Client: What surface does this nanobody cover on its target, a rhodanese domain-containing protein from Methanocella?

Target: MATEQIKFISMQHLKRVMEGSEPYRLVDVRGKEDYDKEHIKGAMSLPLDDLDRAKSLFKPDELIIVYCDSFVCSASSSAAKMLAGMGFHNVRDYKGGVREWKMGGLPTESS

Starting binder: EVQLVESGGGLVQPGGSLRLSCAASGFTGKYVESSWVRQAPGKGLEWIGRIDSDGDTLYNPSLESLVTISRDNSKNTLYLQMNSLRAEDTATYYCARLEEVEDDDDDVYTMYWGQGTTVTVSS

A model of the two together, with the target as the first chain:
Amino acid sequence: MATEQIKFISMQHLKRVMEGSEPYRLVDVRGKEDYDKEHIKGAMSLPLDDLDRAKSLFKPDELIIVYCDSFVCSASSSAAKMLAGMGFHNVRDYKGGVREWKMGGLPTESS
Amino acid sequence: EVQLVESGGGLVQPGGSLRLSCAASGFTGKYVESSWVRQAPGKGLEWIGRIDSDGDTLYNPSLESLVTISRDNSKNTLYLQMNSLRAEDTATYYCARLEEVEDDDDDVYTMYWGQGTTVTVSS
């Protein structure tokens, strides 16, 4: 059994964050084409391959929530580890991704 | 020491049914949700569905008519009922469990995985 060292966030908790007043960064780490087709409402596109750009986009203490396609996509966990290694202190991995979000009837957008 | 142990796998004929179990032990955190995931030989992981602490389920739409996830809280055991099995359902089936850690700051969750149980659908 493998235990992940990454901090996670559930769908229900992400809903609470988005409904609250505290600032956050919701980051879609899938490819831009997938983001453009459909992404979680309010998410920005920052593909895993371009993640170094986070240093110019975010401050170290911001709440950053990463996600990818679904529970089985590894890119969000990789992104969370990379961001932590860059000095971002408050990173969460939303493993359910856009697929769980949609299946839960929650809002998405397209670009 | 926490453990997730899947069981109930084996050889089944096409069209048959099978019930998988995932027994949890040693957990001290607050239960959040559990998922079933599978991996067919030579393929990537495929999410099957999940059940949360309120008993609400969500399923992969391609599998929704064939599977049912349930949980027995008194036995701390997760179940996957599969029906009308086909050769393409041959896979290793894993459970995963998300918990909130009691002594951490709010919003910290840990994910645990079982070792898997193998289902073979053979004609």

Consultant: It covers the target's N-terminal stretch around F8, a loop bearing F71 and V72, and a helix carrying E100 and M103. Numbering is sequential along each chain, with no antibody scheme. All structures and outcomes here are inferred from computed predictions rather than measured. Each mutant is compared with the template, the best design so far.

Client: Does predicted binding survive L58S intact?

Consultant: No, it weakens sharply. The binder's L58, in CDR2, rests against target M103, and with serine no reliable complex emerges. Serine is probably too small and polar to cover that methionine.

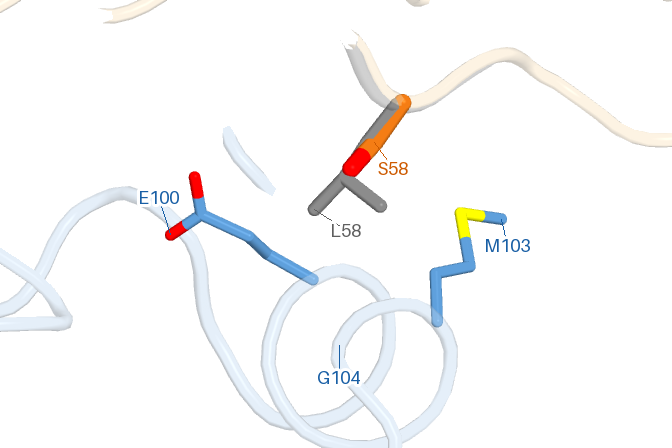
L58S overlaid on the template's pose near target E100, M103 and G104, with the old side chain gray, the new one orange and target residues blue. Only one of the repeated predictions is pictured each time, with dashes for its possible hydrogen bonds; a bond that most other predictions lack is treated as absent in the text.

Client: Say we put L58K into the binder. Gain, loss, or no real change?

Consultant: A large predicted loss, again without a dependable pose. Lysine has length but ends in a charge, which suggests that target M103 needs a nonpolar partner. L58 stays.

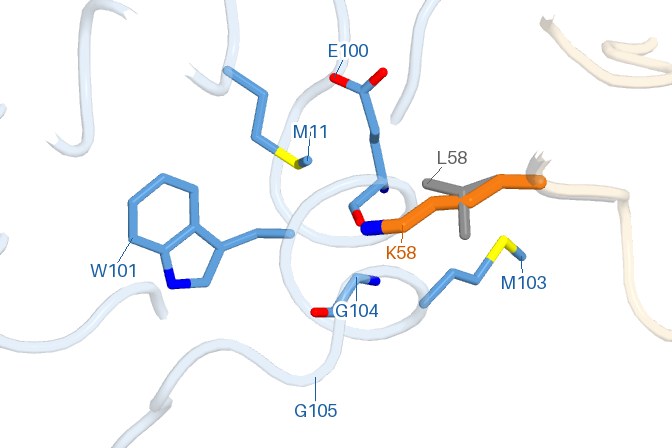
L58K overlaid on the template's pose near target M11, E100 and M103.

Client: Can you tell me whether V32I with T110S improves or worsens binding?

Consultant: The pair improves predicted binding and joins the template. Before and after, CDR1 position 32 only grazes target S10, and CDR3 position 110 grazes target F8. Elsewhere, binder N60 gains a hydrogen bond to target R99. Neither change can be credited alone.

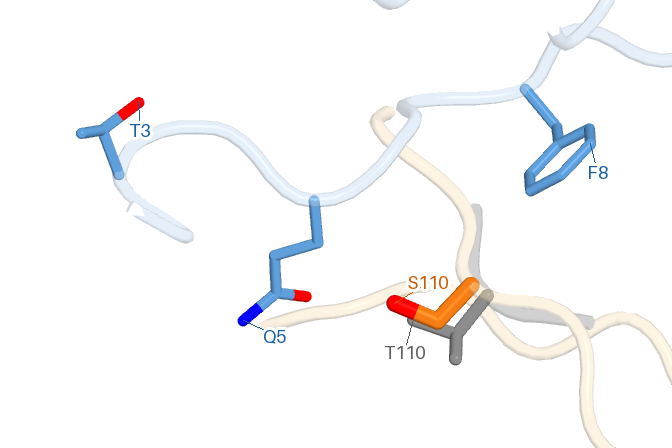
T110S beside target T3, Q5 and F8.

Client: Evaluate the effect of M111D on affinity.

Consultant: Predicted affinity falls steeply. M111 in CDR3 lies against target F8, F71 and K95, whereas the mutant has no credible placement. Burying a carboxylate beside aromatic rings probably costs more than the nearby lysine could repay.

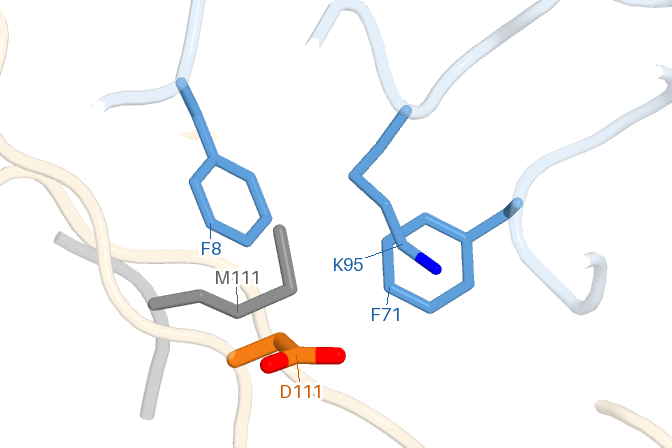
M111D among target F8, F71 and K95.

Client: Does binding come through Y109W intact?

Consultant: No, it is predicted to weaken greatly. Y109 in CDR3 makes a backbone-to-backbone hydrogen bond with target F8, lies along F8, I9 and S10, and hydrogen-bonds to target H13. Tryptophan leaves the pose uncertain, perhaps because its larger ring cannot fit while the backbones stay paired.

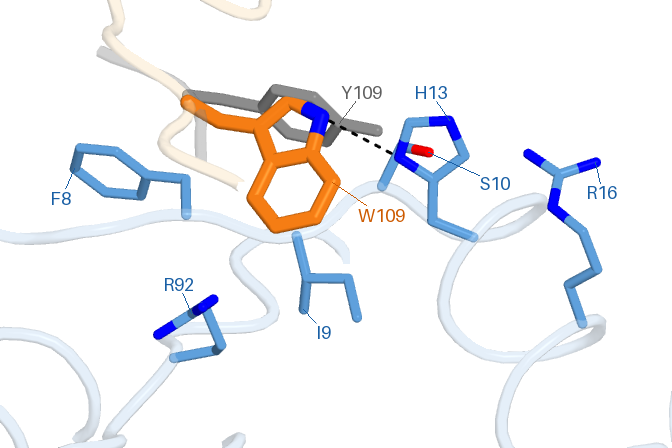
Y109W near target F8, I9, S10 and H13.

Client: Suppose we introduce S110H. Gain, loss, or no real change?

Consultant: A predicted gain, so H110 is carried forward. Serine just brushes target F8, while histidine brushes I6 as well. Its longer reach may help, though such light contacts explain little.

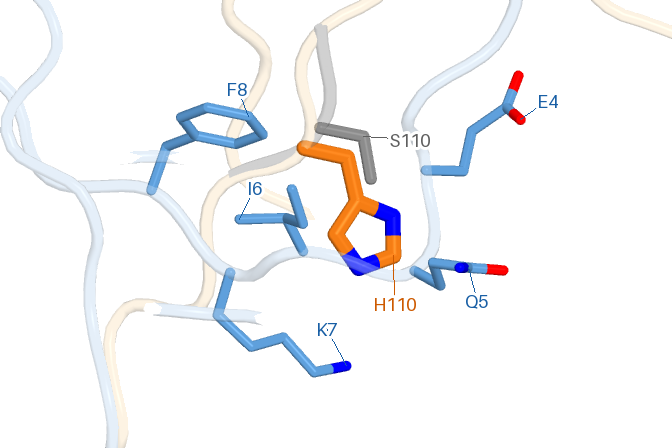
S110H alongside target Q5, I6 and F8.

Client: Do V108E and M111Y together improve or worsen binding?

Consultant: They worsen predicted binding severely. In the template's CDR3, V108 leans on target K7 and M111 on target F8, F71 and K95, but the mutant has no trustworthy pose. The new charge, the bulkier ring or both could be responsible.

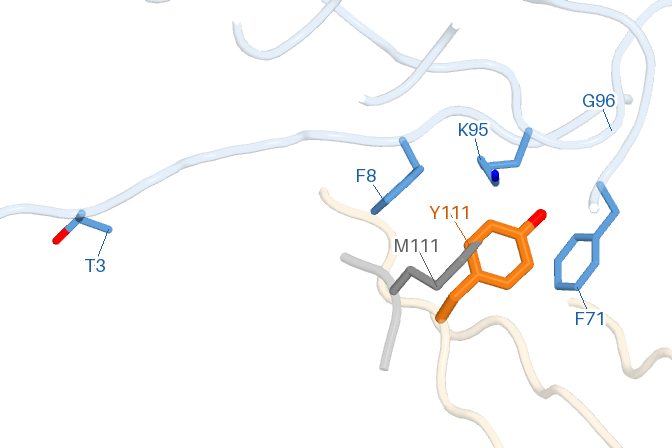
M111Y near target F8, F71 and K95.

Client: How does M111I affect affinity?

Consultant: Modelled affinity drops sharply, although isoleucine still meets target F8, F71 and K95. Binder W47 and L58 gain contacts with target R99 and G104, respectively, but binder N60 loses its hydrogen bond and binder L98 leaves target F8. Branching near the backbone may shift a fit that flexible methionine allows.

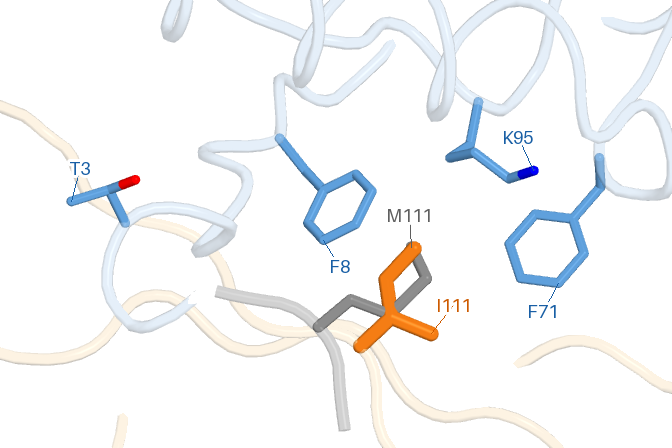
M111I among target F8, F71 and K95.

Client: Does predicted binding hold up under V101Y?

Consultant: No, it weakens. Neither residue at this CDR3 position touches the target consistently. Binder L58 gains contact with target G104, and binder D106 forms a salt bridge with target R92, so the contacts don't explain the decline.

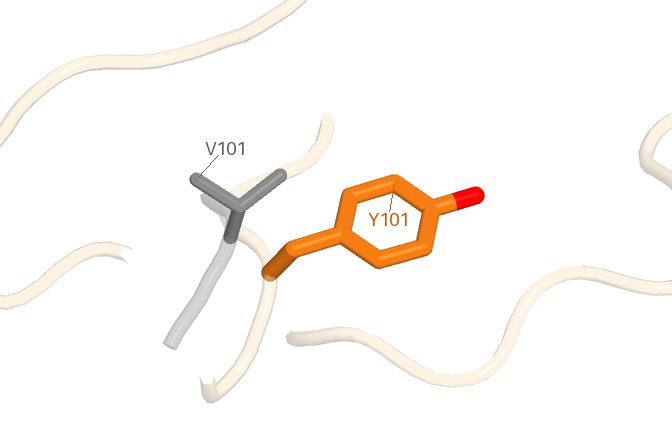
V101Y, with no target residue close enough to draw.

Client: Say we engineer D104G into the binder. Gain, loss, or no real change?

Consultant: No real change is predicted, and the template keeps D104. This CDR3 position has no lasting target contact as either residue. Binder H110 settles against target Q5, without evident benefit.

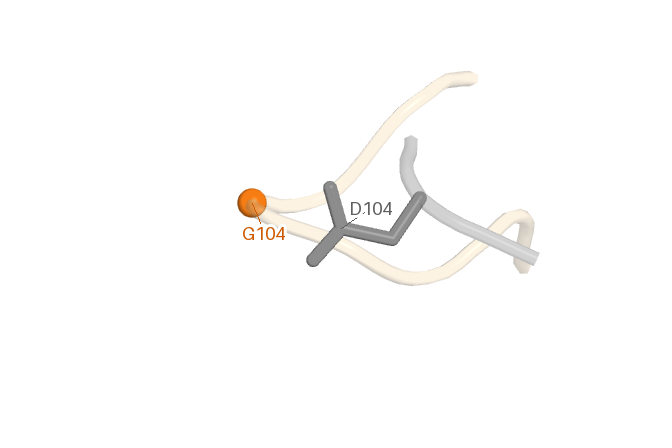
D104G, with the template overlaid on the mutant's pose and no target residue close enough to draw.

Client: Can you tell me whether H110I improves or worsens binding?

Consultant: It worsens predicted binding greatly. Isoleucine still skims target F8 but no longer I6. Binder N60 loses its bond to target R99, and binder Y109 its contact with target S10. Like the original threonine, isoleucine branches near the backbone, which may suit this stretch of CDR3 poorly.

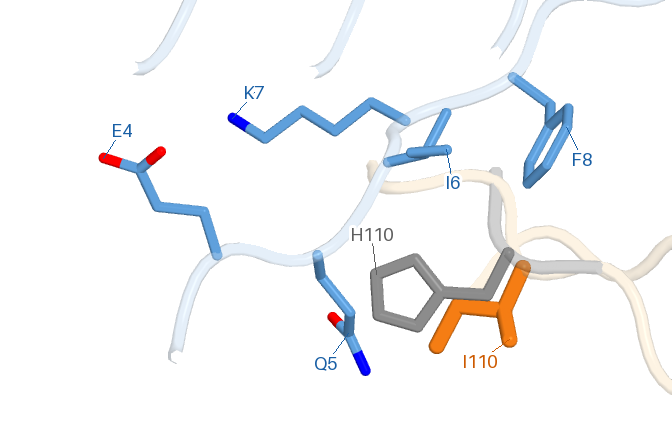
H110I alongside target Q5, I6 and F8.

Client: Evaluate what V108D does to affinity.

Consultant: Expected affinity decreases steeply. Valine's contact with target K7 gives way to an unsettled complex. An acid beside a lysine looks attractive, but the useful contact may be with the lysine's hydrocarbon stem, and this CDR3 is already very acidic.

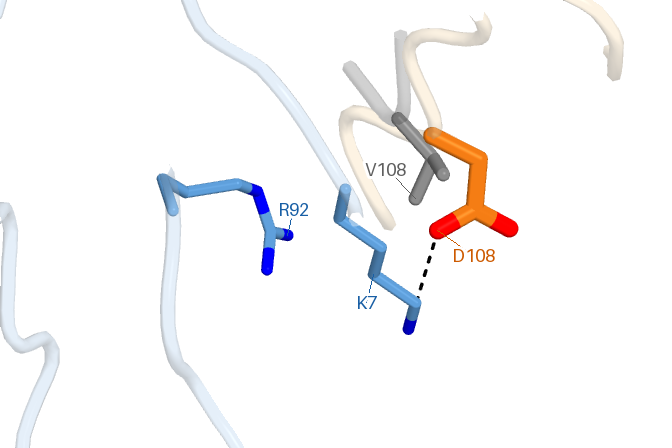
V108D near target K7 and R92.

Client: Does binding survive Y59F intact?

Consultant: Yes, it is predicted to stay about level, and the template keeps Y59. Either ring at this CDR2 position only grazes target M103, so the hydroxyl seems dispensable. Binder L58 picks up target M11 and G104 to no clear advantage.

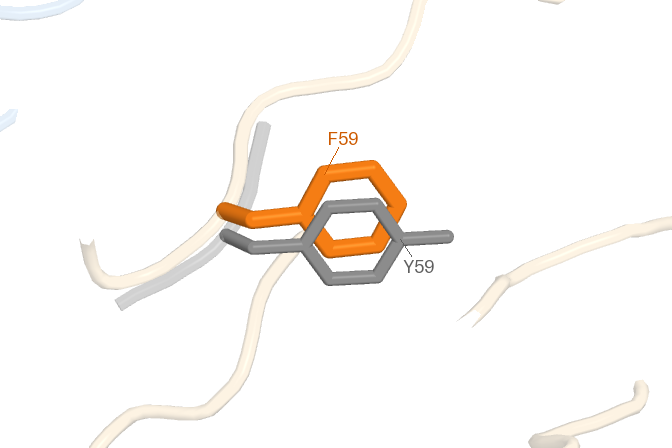
Y59F, with no target residue near enough to show.

Client: Suppose we combine L58N and M111D. Gain, loss, or no real change?

Consultant: A large predicted loss, with no convincing pose. Polar groups replace both the leucine against target M103 and the methionine against target F8, F71 and K95. M111D is already damaging alone, so the share of L58N is unknown.

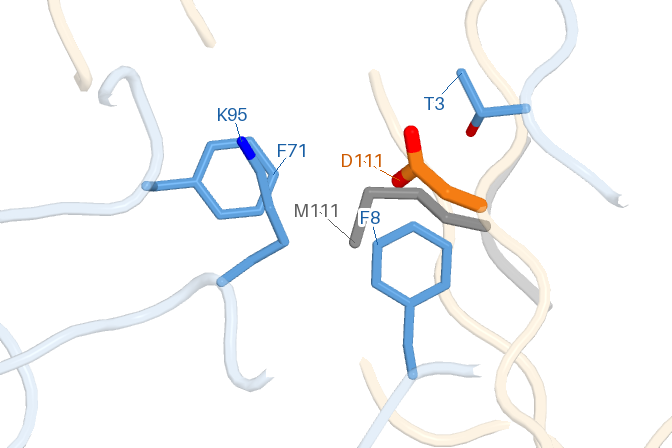
M111D overlaid on the template's pose near target F8, F71 and K95.

Client: Does S35N improve or worsen binding?

Consultant: It improves predicted binding and enters the template. Both residues at this CDR1 position touch target F71, and the larger asparagine may fill the space beside the ring better. Binder W47 also gains contact with target R99, while binder P61 loses target M103.

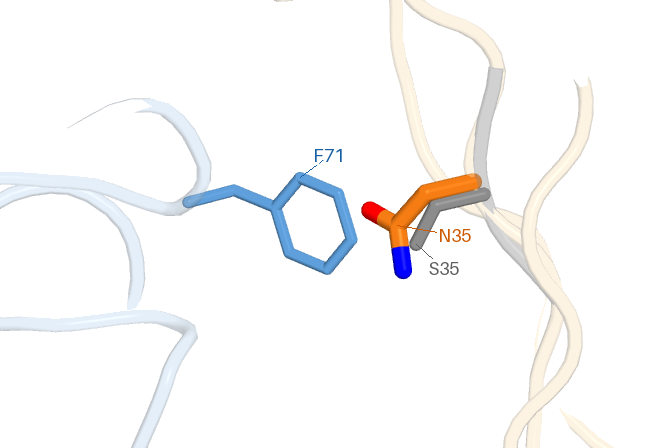
S35N beside target F71.

Client: What is the effect of Y59E on affinity?

Consultant: The predictions show no discernible effect, so Y59 remains. Glutamate, like tyrosine, hardly reaches target M103, which suggests a tolerant edge position. A new salt bridge from binder D107 to target R92 brings no apparent gain.

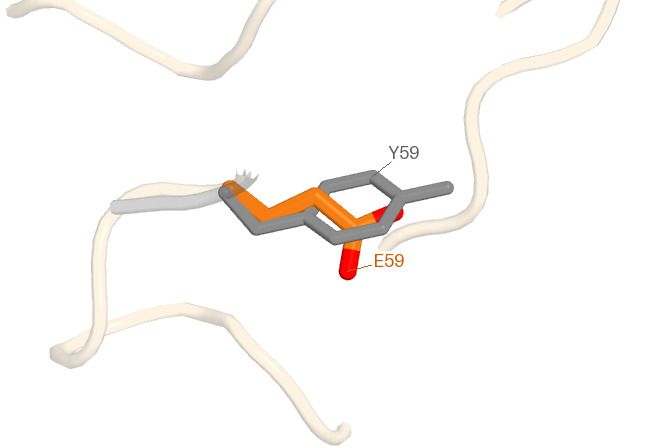
Y59E, with no target residue near enough to show.

Client: Does binding come through Y109I intact?

Consultant: Yes, and it is predicted to improve, so I109 is kept. Isoleucine retains the backbone bond to target F8 and the packing against F8 and I9, while giving up target S10 and H13. Binder L98 also loses S10. Taken with Y109W, this suggests that backbone pairing and a compact nonpolar side chain matter more than the hydrogen bond to H13.

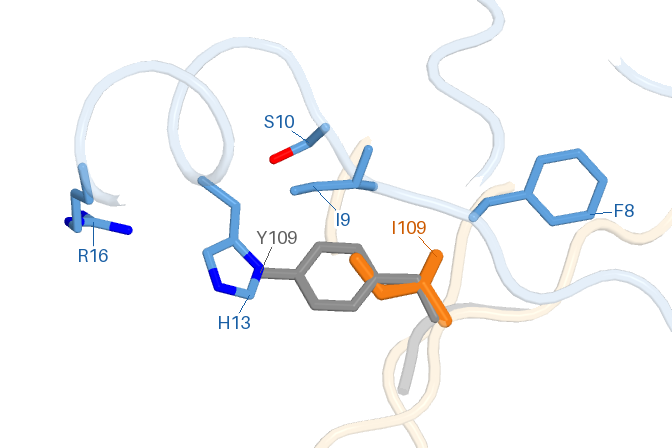
Y109I near target F8, I9, S10 and H13.

Client: Which design is best overall?

Consultant: The one carrying V32I, S35N, Y109I and T110H, the last reached through serine. Its predicted binding is far better than the starting design's, and its interface is modelled with confidence.

Final binder: EVQLVESGGGLVQPGGSLRLSCAASGFTGKYIESNWVRQAPGKGLEWIGRIDSDGDTLYNPSLESLVTISRDNSKNTLYLQMNSLRAEDTATYYCARLEEVEDDDDDVIHMYWGQGTTVTVSS

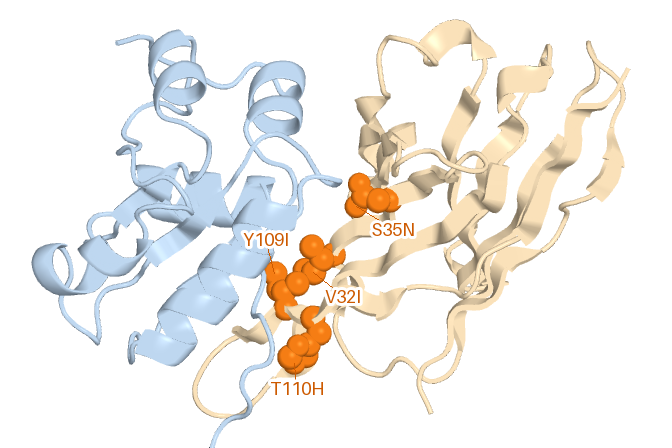
The whole final complex, with the target pale blue, the binder pale orange and side chains that differ from the start as orange spheres.

Client: So what does this target want from a binder?

Consultant: The predictions favor closely fitted, mostly nonpolar cover for target F8 and F71. Binder M111 spans both, and even isoleucine substitutes poorly. Binder N35, preferred over serine, surrounds F71 along with V37, W47, A96 and W113, though those four are untested.

Along the target's N-terminal stretch, they favor valine at binder position 108, isoleucine at 109 with its backbone bonded to target F8, and histidine at 110. At the helix, they favor leucine at binder position 58 against target M103. Nearby, binder R50 pairs with target E100 and binder N60 with target R99, though neither is probed directly.

They disfavor serine or lysine at binder position 58, aspartate at 108 or 111, tryptophan at 109, isoleucine at 110 and, for unclear reasons, tyrosine at 101. Binder positions 59 and 104 tolerate the changes tried. Added contacts or salt bridges at the edges do not by themselves improve predicted binding, so preserve the fit around target F8, F71 and M103 first.